Designing a minibinder for cytokinin riboside 5'-monophosphate phosphoribohydrolase

An arginine on an exposed strand is the most distinctive feature of this site. It offers a positive charge at its tip and a long, flat stretch that larger side chains can lie against. It belongs to the target, cytokinin riboside 5'-monophosphate phosphoribohydrolase, and the binder is a 63-residue minibinder. The structures and the binding outcomes here are all computed from modeled complexes of the two; none was measured.

Target: MYKNICFFCGSNSGLDNTFTEQTRKLIRYIKNNNYNIVYGGGKIGLMGVVAEEGMKQGVEVTGIMPKFLIDKEIGNDEISRLIEVRNMSERIQEMLRISEGFVVLPGGFGTYEEFFEILSWSQMGLHKKPIGLLNINGFFNPLEKLLEGCINSGFAPKENMNLFILEDDPEKLMKKMQNFHHTMPNKYVN
Starting binder: MRRRRVYIALPEDDDDDNNITYTFVLADDDGELASYELTVNAYDEGSWDRVREAYEEFRRRVR

Predicted complex (target, then binder):
């Protein structure tokens, strides 16, 4: 019935309570707008916060986790369901298949890997789904500058900055994601 | 006392790009206790709802 939003986020909570607090605020917005949650299936850090708040709010929470991580007992068994996949590639492919949008929360290298994979697929037109970064405490400001650097050095057209949404307020982020229209940007710099 | 878990597994190898097979599994430390397979069309908009509903039915039956 209702759309899934996939969350990419860290297995740590960060050093500031604001990371956790803003994450819970976003999940309450997810509930209020009848979305369900897809995520990496872990139980600690911001991943754990997403799952815990989602379940508390009565949102359906689906985790997707490769077998090797489940075998290490990292998987969360207090969510609606867990999908076991063979590897990290199948994980992100299944996330893409069942989700209508992606939210990126603060995290580490794995979170950036997930973001760049989905961003790259959007650039190639392999999906047309919204990608939103919740910029808690300016966490993604250096990432924005990195991406602008690609534009400024002539490696991508400036319209590629329209493939994602960056906002520091959860409600503004989700409203922009709801109004998102994917256009096939010209890959070539004029 | 054995720890039971219920989960969904995807096939190890699947060359059929139009279909996805989900396996619902009840297992404990000794292995699989029960399972059920559901195949859906990967491109059908209603496929996730069918998987979700069937999984919840499986969970109720294996309680």
């Amino acid at each position: 019935m209702y759309k899934n939003i996939c969350f990419f986020c860290g297995s740590n909570s960060g050093l500031d309570n604001t990371f956790t607090e803003q994450t819970r605020k976003l999940i309450r917005y997810i509930k209020n707008n009848n979305y369900n949650i897809v995520y990496g299936g872990g139980k600690i850090g911001l991943m754990g916060v997403v799952a815990e708040e989602g379940m508390k709010q009565g949102v359906e929470v689906t985790g997707i986790m490769p077998k090797f991580l489940i075998d290490k007992e990292i998987g969360n068994d207090e969510i609606s369901r867990l999908i076991e996949v063979r590897n990290m590639s199948e994980r992100i492919q299944e996330m893409l298949r069942i989700s209508e949008g992606f939210v990126v929360l603060p995290g580490g290298f794995g979170t950036y890997e997930e973001f760049f994979e989905i961003l790259s697929w959007s650039q190639m037109g392999l999906h047309k789904k919204p990608i939103g970064l919740l910029n808690i405490n300016g966490f993604f400001n250096p990432l924005e500058k990195l991406l602008e650097g690609c534009i400024n050095s002539g490696f991508a057209p400036k319209e590629n900055m329209n493939l994602f949404i960056l906002e520091d307020d959860p409600e503004k982020l989700m409203k922009k994601m709801q109004n998102f229209h994917h256009t096939m940007p010209n890959k070539y710099v004029n | 006392m054995r720890r039971r878990r219920v989960y969904i597994a995807l096939p190890e190898d699947d060359d059929d790009d139009n279909n996805i097979t989900y396996t619902f599994v009840l297992a404990d430390d000794d292995g699989e206790l029960a399972s059920y397979e559901l195949t859906v069309n990967a491109y059908d908009e209603g496929s996730w709802d069918r998987v979700r509903e069937a999984y919840e039915e499986f969970r109720r039956r294996v309680r």

That arginine is the target's R81. In the starting model the binder's helix gathered around it: W48, R52 and Y55 lay against it, and E56 formed a salt bridge with it. R52 also paired with the target's E60. Alongside, the binder's first strand ran against the target strand holding L82, I83, E84 and V85, with I8 and L10 making backbone hydrogen bonds. The binder's I20 and Y22 met a target helix at R97 and E94, while its loop residue D13 paired with the target's R86. Each round below is judged against the incumbent, the best design so far.

The first round made the replacement Y7E, on the binder's first strand. The variant was predicted to underperform the incumbent by a wide margin, so the start stayed in place. Y7 had laid its ring against the target's E84; no reliable pose came back for the glutamate. A likely reason is that the ring was lost and a second negative charge was brought toward E84.

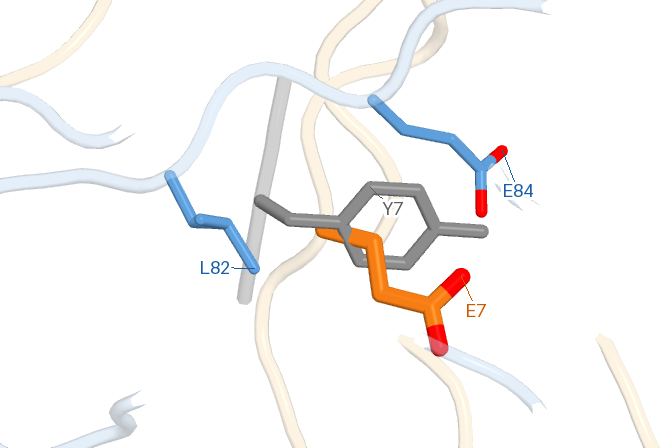
Close-up of Y7E laid onto the earlier design's pose, with the old side chain gray, the new one orange and the target's L82 and E84 blue. Here and below, any dashes link polar atoms that lie close in one sampled model; the description keeps to bonds found in a majority of the models.

Next came I8D/P11A/A42D/E56D. The likely effect, by prediction, was much weaker binding, and the set was dropped. I8 had packed on the target's I83, P11 and A42 had only grazed R86 and R97, and E56 had paired with R81. The variant's pose could not be trusted, and the four effects cannot be separated here. Burying a charged aspartate against I83 is one plausible problem.

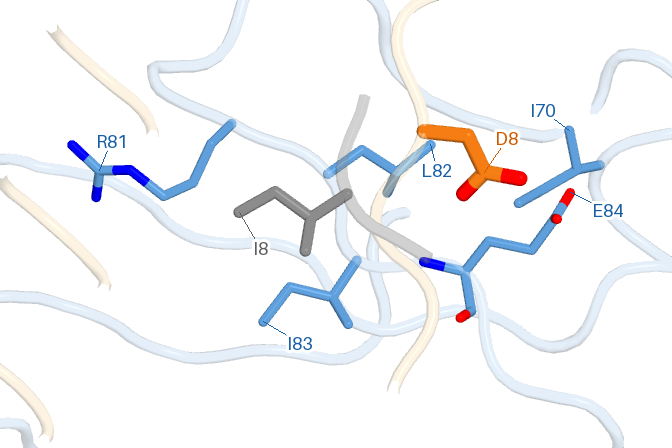
Close-up of I8D laid onto the earlier design's pose, with the target's I70, R81, L82, I83 and E84.

The following round combined I8Y/L10V/I20Q/R52K. Together they appeared, in the predictions, to compromise binding badly, and the incumbent stood. I8 and L10 had supplied apolar contacts to the target strand, I20 had covered R97, and R52 had paired with E60. The model settled on no dependable arrangement for the variant. Changes of size and polarity across several contacts may have added up, but no single replacement can be blamed.

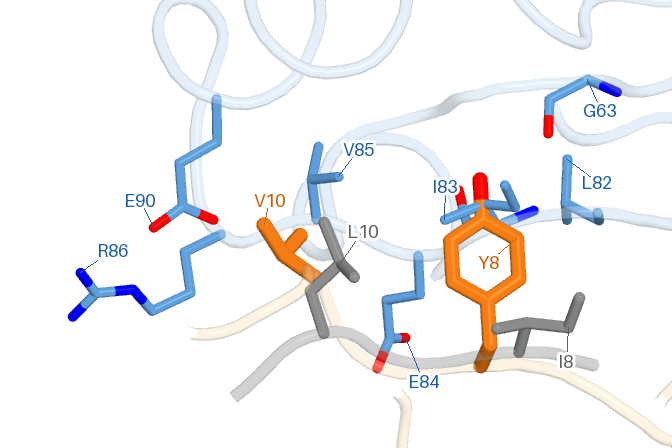
Close-up of I8Y and L10V laid onto the earlier design's pose, with the target's G63, L82, I83, E84, V85, R86 and E90.

I8L was then tried alone. Predicted binding by this variant trailed that of the incumbent, which was kept. Isoleucine at this strand position had packed on the target's I83 while its backbone bonded to L82 and E84; the leucine model gave no contacts worth trusting. The two side chains match in size and polarity, so the difference probably lies in shape.

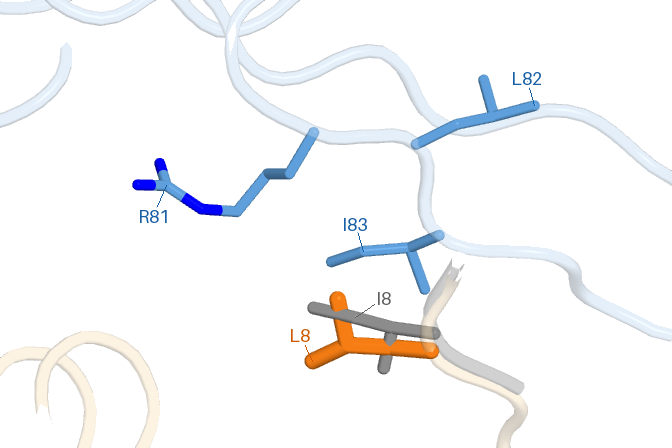
Close-up of I8L, with the target's R81, L82 and I83.

E56D shortened an acid on the binder's helix. It was predicted to match the incumbent, and it was not carried forward. The salt bridge to the target's R81 survived, although the aspartate also sat near the like-charged E60. Keeping the negative charge beside R81 seems to be what mattered, more than the length of the side chain.

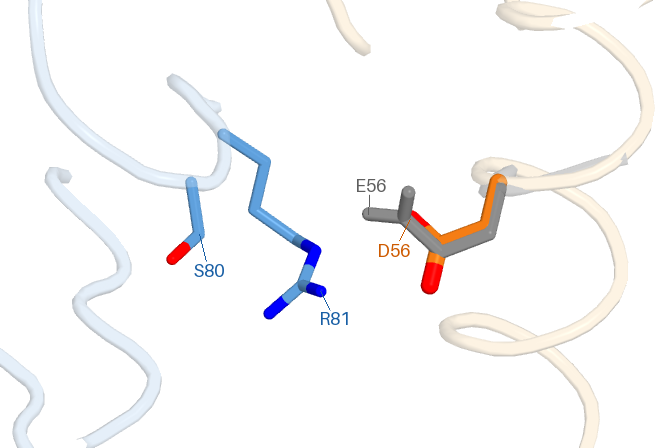
Close-up of E56D, with the target's S80 and R81.

D14P changed the binder's loop after the first strand. The likely effect, by prediction, was stronger binding, and the variant became the incumbent. D14 had made no lasting contact, whereas P14 lightly touched the target's R97. Nearby, the backbone of P11 gained a hydrogen bond to R86, while E12 stopped packing on R86. These shifts are modest; proline's rigidity may have helped to settle the loop.

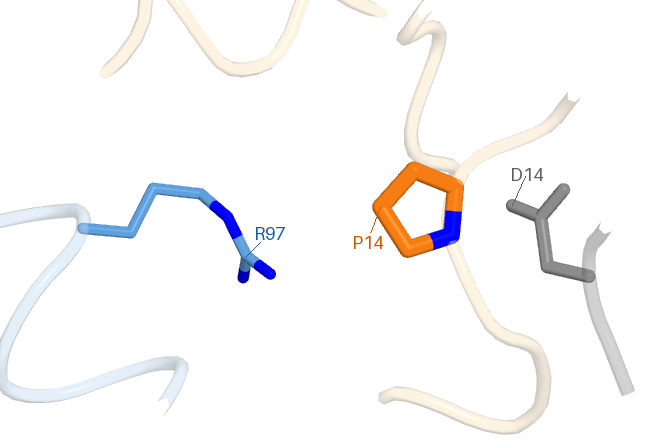
Close-up of D14P, the old binder laid onto the new pose, with the target's R97.

P11D followed in the same loop. This replacement appeared, by prediction, to boost binding, and it was carried forward. The listed contact did not change: residue 11 bonded through its backbone to the target's R86 before and after. The contacts therefore do not explain the gain, though a negative charge near an arginine could plausibly help.

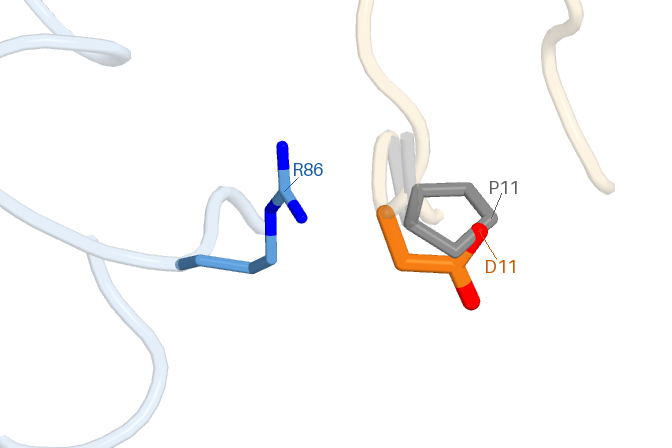
Close-up of P11D, with the target's R86.

A42V enlarged a small loop side chain. Predicted binding by this variant trailed that of the incumbent, which stayed. Both alanine and valine packed on the target's R97, so the local contact held. Elsewhere, D13 lost its salt bridge with R86 and E12 came close to the like-charged E90. That lost pairing may account for the result better than the valine itself does.

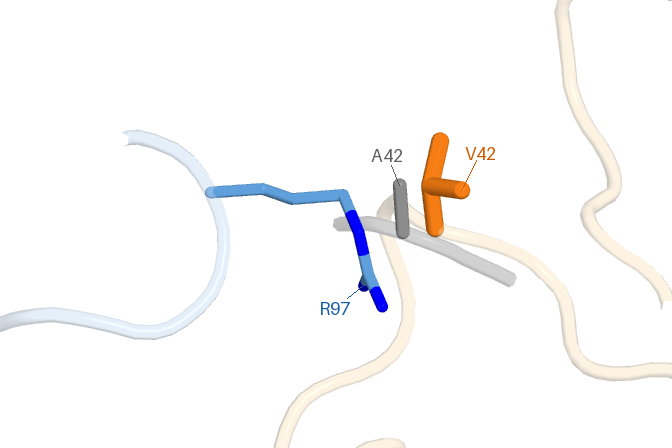
Close-up of A42V, with the target's R97.

D11K/D13S/Y55F/R59K spanned the loop and the helix. The set was predicted to underperform the incumbent by far and was discarded. Before it, D11 held R86 through its backbone, D13 paired with R86, Y55 packed on R81, and the R59 side chain bonded to the backbone of S80. No convincing pose emerged afterward. Lysine would place a positive charge near R86, a possible source of repulsion, but the four replacements remain entangled.

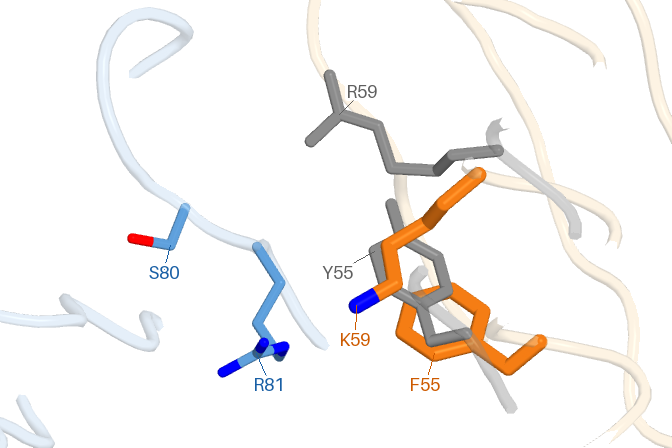
Close-up of Y55F and R59K, with the target's S80 and R81.

L10I altered the middle of the binder's first strand. The likely effect, by prediction, was much weaker binding, so the incumbent was unchanged. L10 had packed on the target's I83, V85 and E94. Isoleucine kept the backbone bond to E84 and the contacts with I83 and E94, but lost V85. With size and polarity equal, the different branching probably cost that contact.

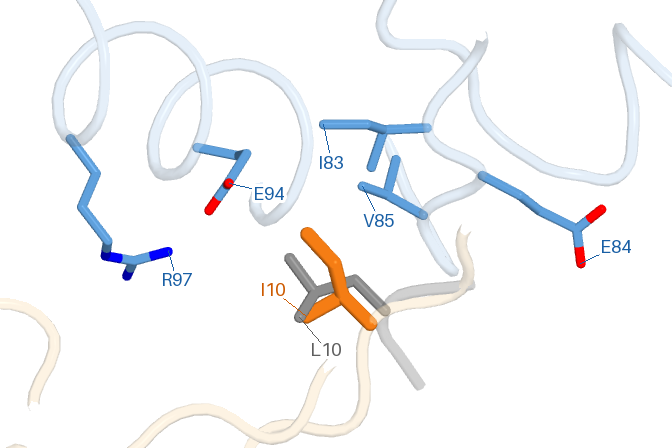
Close-up of L10I, with the target's I83, E84, V85, E94 and R97.

E45N removed a charge from a binder loop. In the predictions it appeared to be neutral, and the incumbent was retained. E45 had packed on the target's M1, and N45 made no lasting contact at all. Losing a contact at no predicted cost suggests that this one contributed little.

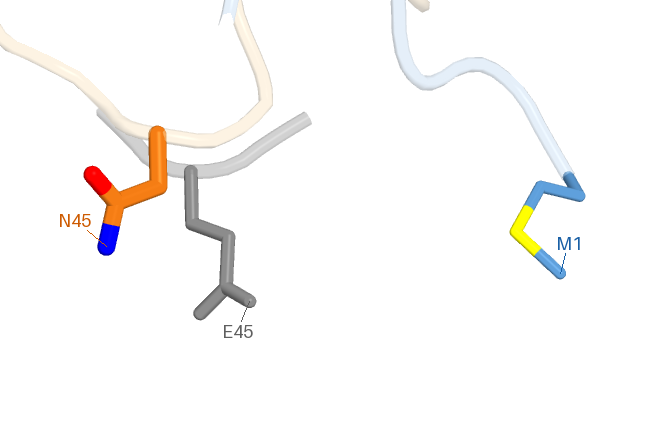
Close-up of E45N, with the target's M1.

L10F/R52D/Y55Q/R59A touched the strand and three helix positions. Predicted binding by this variant trailed that of the incumbent by a large margin, and it was set aside. L10 had filled the space by I83 and V85, R52 had paired with E60, Y55 had covered R81, and R59 had reached the backbone of S80. The new pose was too uncertain to read. R52D would put an acid near E60, which should repel it, but that share of the loss cannot be isolated.

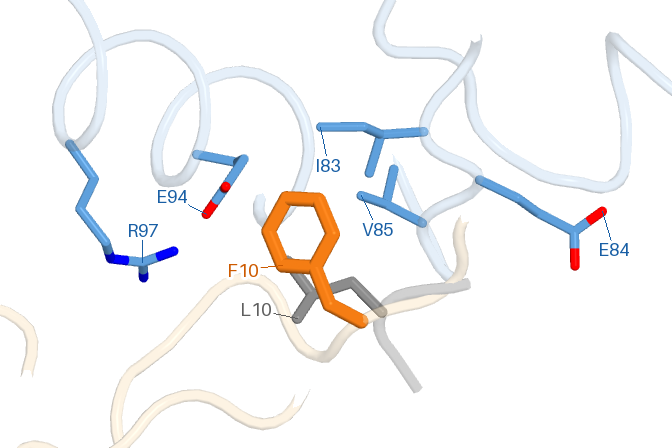
Close-up of L10F laid onto the earlier design's pose, with the target's I83, E84, V85, E94 and R97.

D49M exchanged an acid for an apolar side chain on the binder's helix. It was predicted to match the incumbent and was not adopted. D49 had only brushed the target's M1, and M49 only brushed Y2. One slight contact for another fits the flat result.

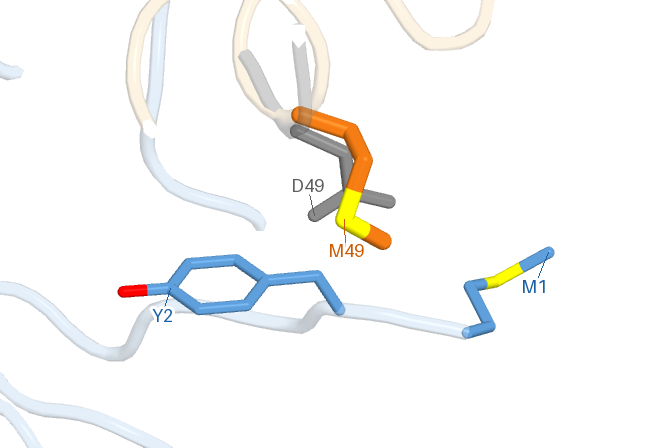
Close-up of D49M, with the target's M1 and Y2.

A9Y put a large ring on the first strand. The likely effect, by prediction, was far weaker binding, and the incumbent held. A9 had made only a faint contact with the target's E84, and the tyrosine variant yielded no pose to rely on. A bulky, rigid ring may simply be hard to fit here.

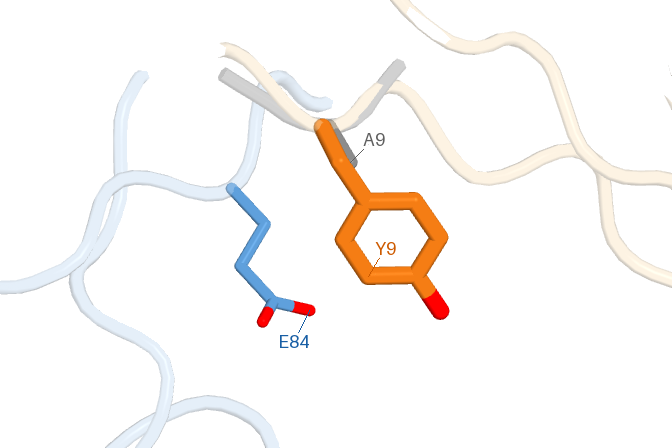
Close-up of A9Y, with the target's E84.

I20E changed the second strand, facing the target's helix. The replacement appeared, by prediction, to compromise binding severely, and it was rejected. I20 had packed on R97; the glutamate could not be placed with confidence. An acid might have been expected to suit R97, but E94 is also close by, and its like charge may have worked against it.

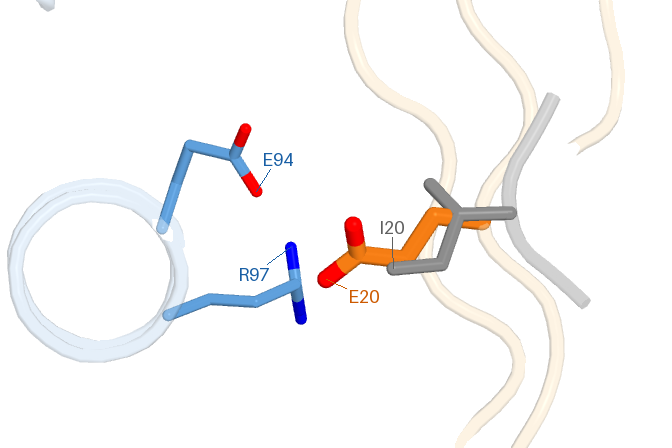
Close-up of I20E laid onto the earlier design's pose, with the target's E94 and R97.

Y7K returned to the residue beside the target's E84. Predicted binding by the variant trailed that of the incumbent by a long way, so Y7 stayed. The tyrosine had packed on E84, and no trustworthy contacts replaced it. Lysine carries the charge opposite to E84, so attraction alone apparently could not make up for the missing ring.

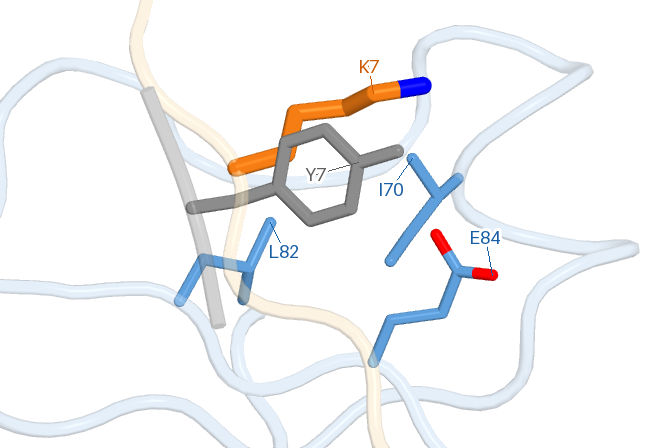
Close-up of Y7K, with the target's I70, L82 and E84.

W48Y trimmed the large aromatic side chain on the helix. It was predicted to underperform the incumbent, which was kept. W48 had packed on the target's T62, R81, I83 and I98. Y48 held I83 and I98 and picked up Y2, but lost T62 and R81. The smaller ring probably covers less of the surface.

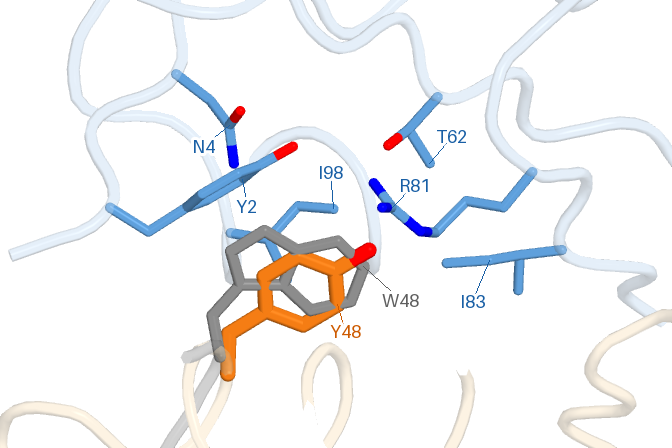
Close-up of W48Y, with the target's Y2, N4, T62, R81, I83 and I98.

A9K/D13P/I20L/A42V worked on the strands and loops together. The likely effect, by prediction, was stronger binding, and the set became the incumbent. K9 touched E84 as lightly as A9 had, and L20 and V42 still packed on R97. P13 gave up the salt bridge with R86, but also the like charge near E90, and P14 now packed on R97. Relief of that repulsion may have helped, though credit cannot be divided. A42V had lost ground alone, so its effect seems to depend on its surroundings.

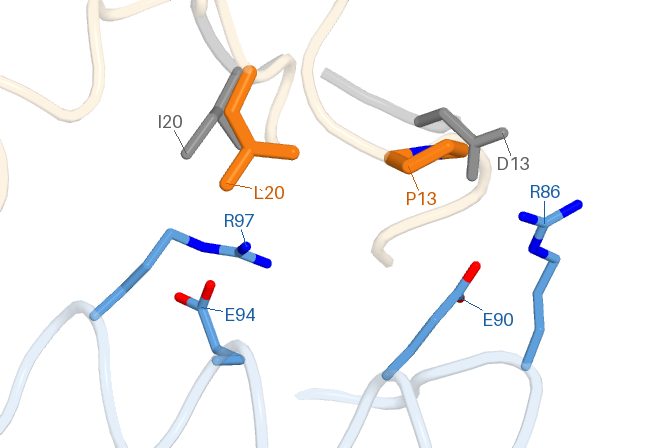
Close-up of D13P and I20L, with the target's R86, E90, E94 and R97.

That design finished as the overall best, predicted to bind far better than the start.

Final binder: MRRRRVYIKLDEPPDDDNNLTYTFVLADDDGELASYELTVNVYDEGSWDRVREAYEEFRRRVR

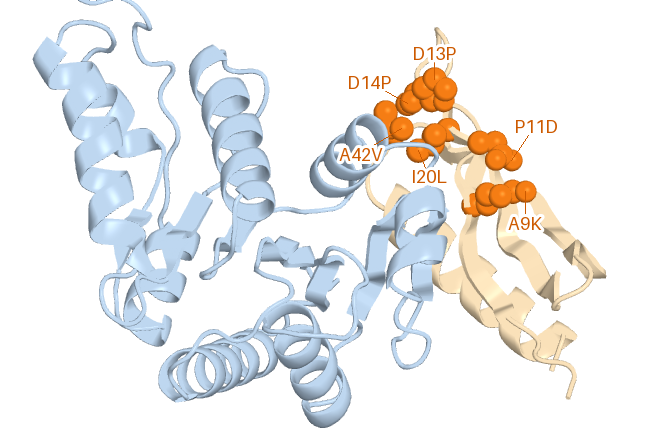
The whole final complex, target pale blue and binder pale orange, with the side chains that differ from the start as orange spheres.

Taken together, the predictions favor a binder that lays a strand along the target's L82 to V85 and a helix over R81. On the strand, position 7 favors tyrosine against E84, since neither an acid nor a lysine replaced it. Position 8 favors isoleucine and position 10 leucine; even close relatives of the same size fared worse. Position 9 is best kept free of a bulky ring, while lysine was tolerated within a successful group. Against R97, position 20 favors an apolar side chain, either isoleucine or leucine, over glutamate, and a proline at 14 adds contact. On the helix, tryptophan at 48 is favored for its broad coverage, and position 56 needs an acid, of either length, for R81. R52, Y55 and R59 make sensible contacts with E60, R81 and S80, but they were changed only in groups, so their individual worth is unsettled. Near R86, aspartate at 11 is favored, while the pairing from D13 proved dispensable in the final combination. Positions 45 and 49, at the edge by M1, tolerated change. The main things to avoid are charges in place of the strand's packing residues and acids brought close to E84 or E94.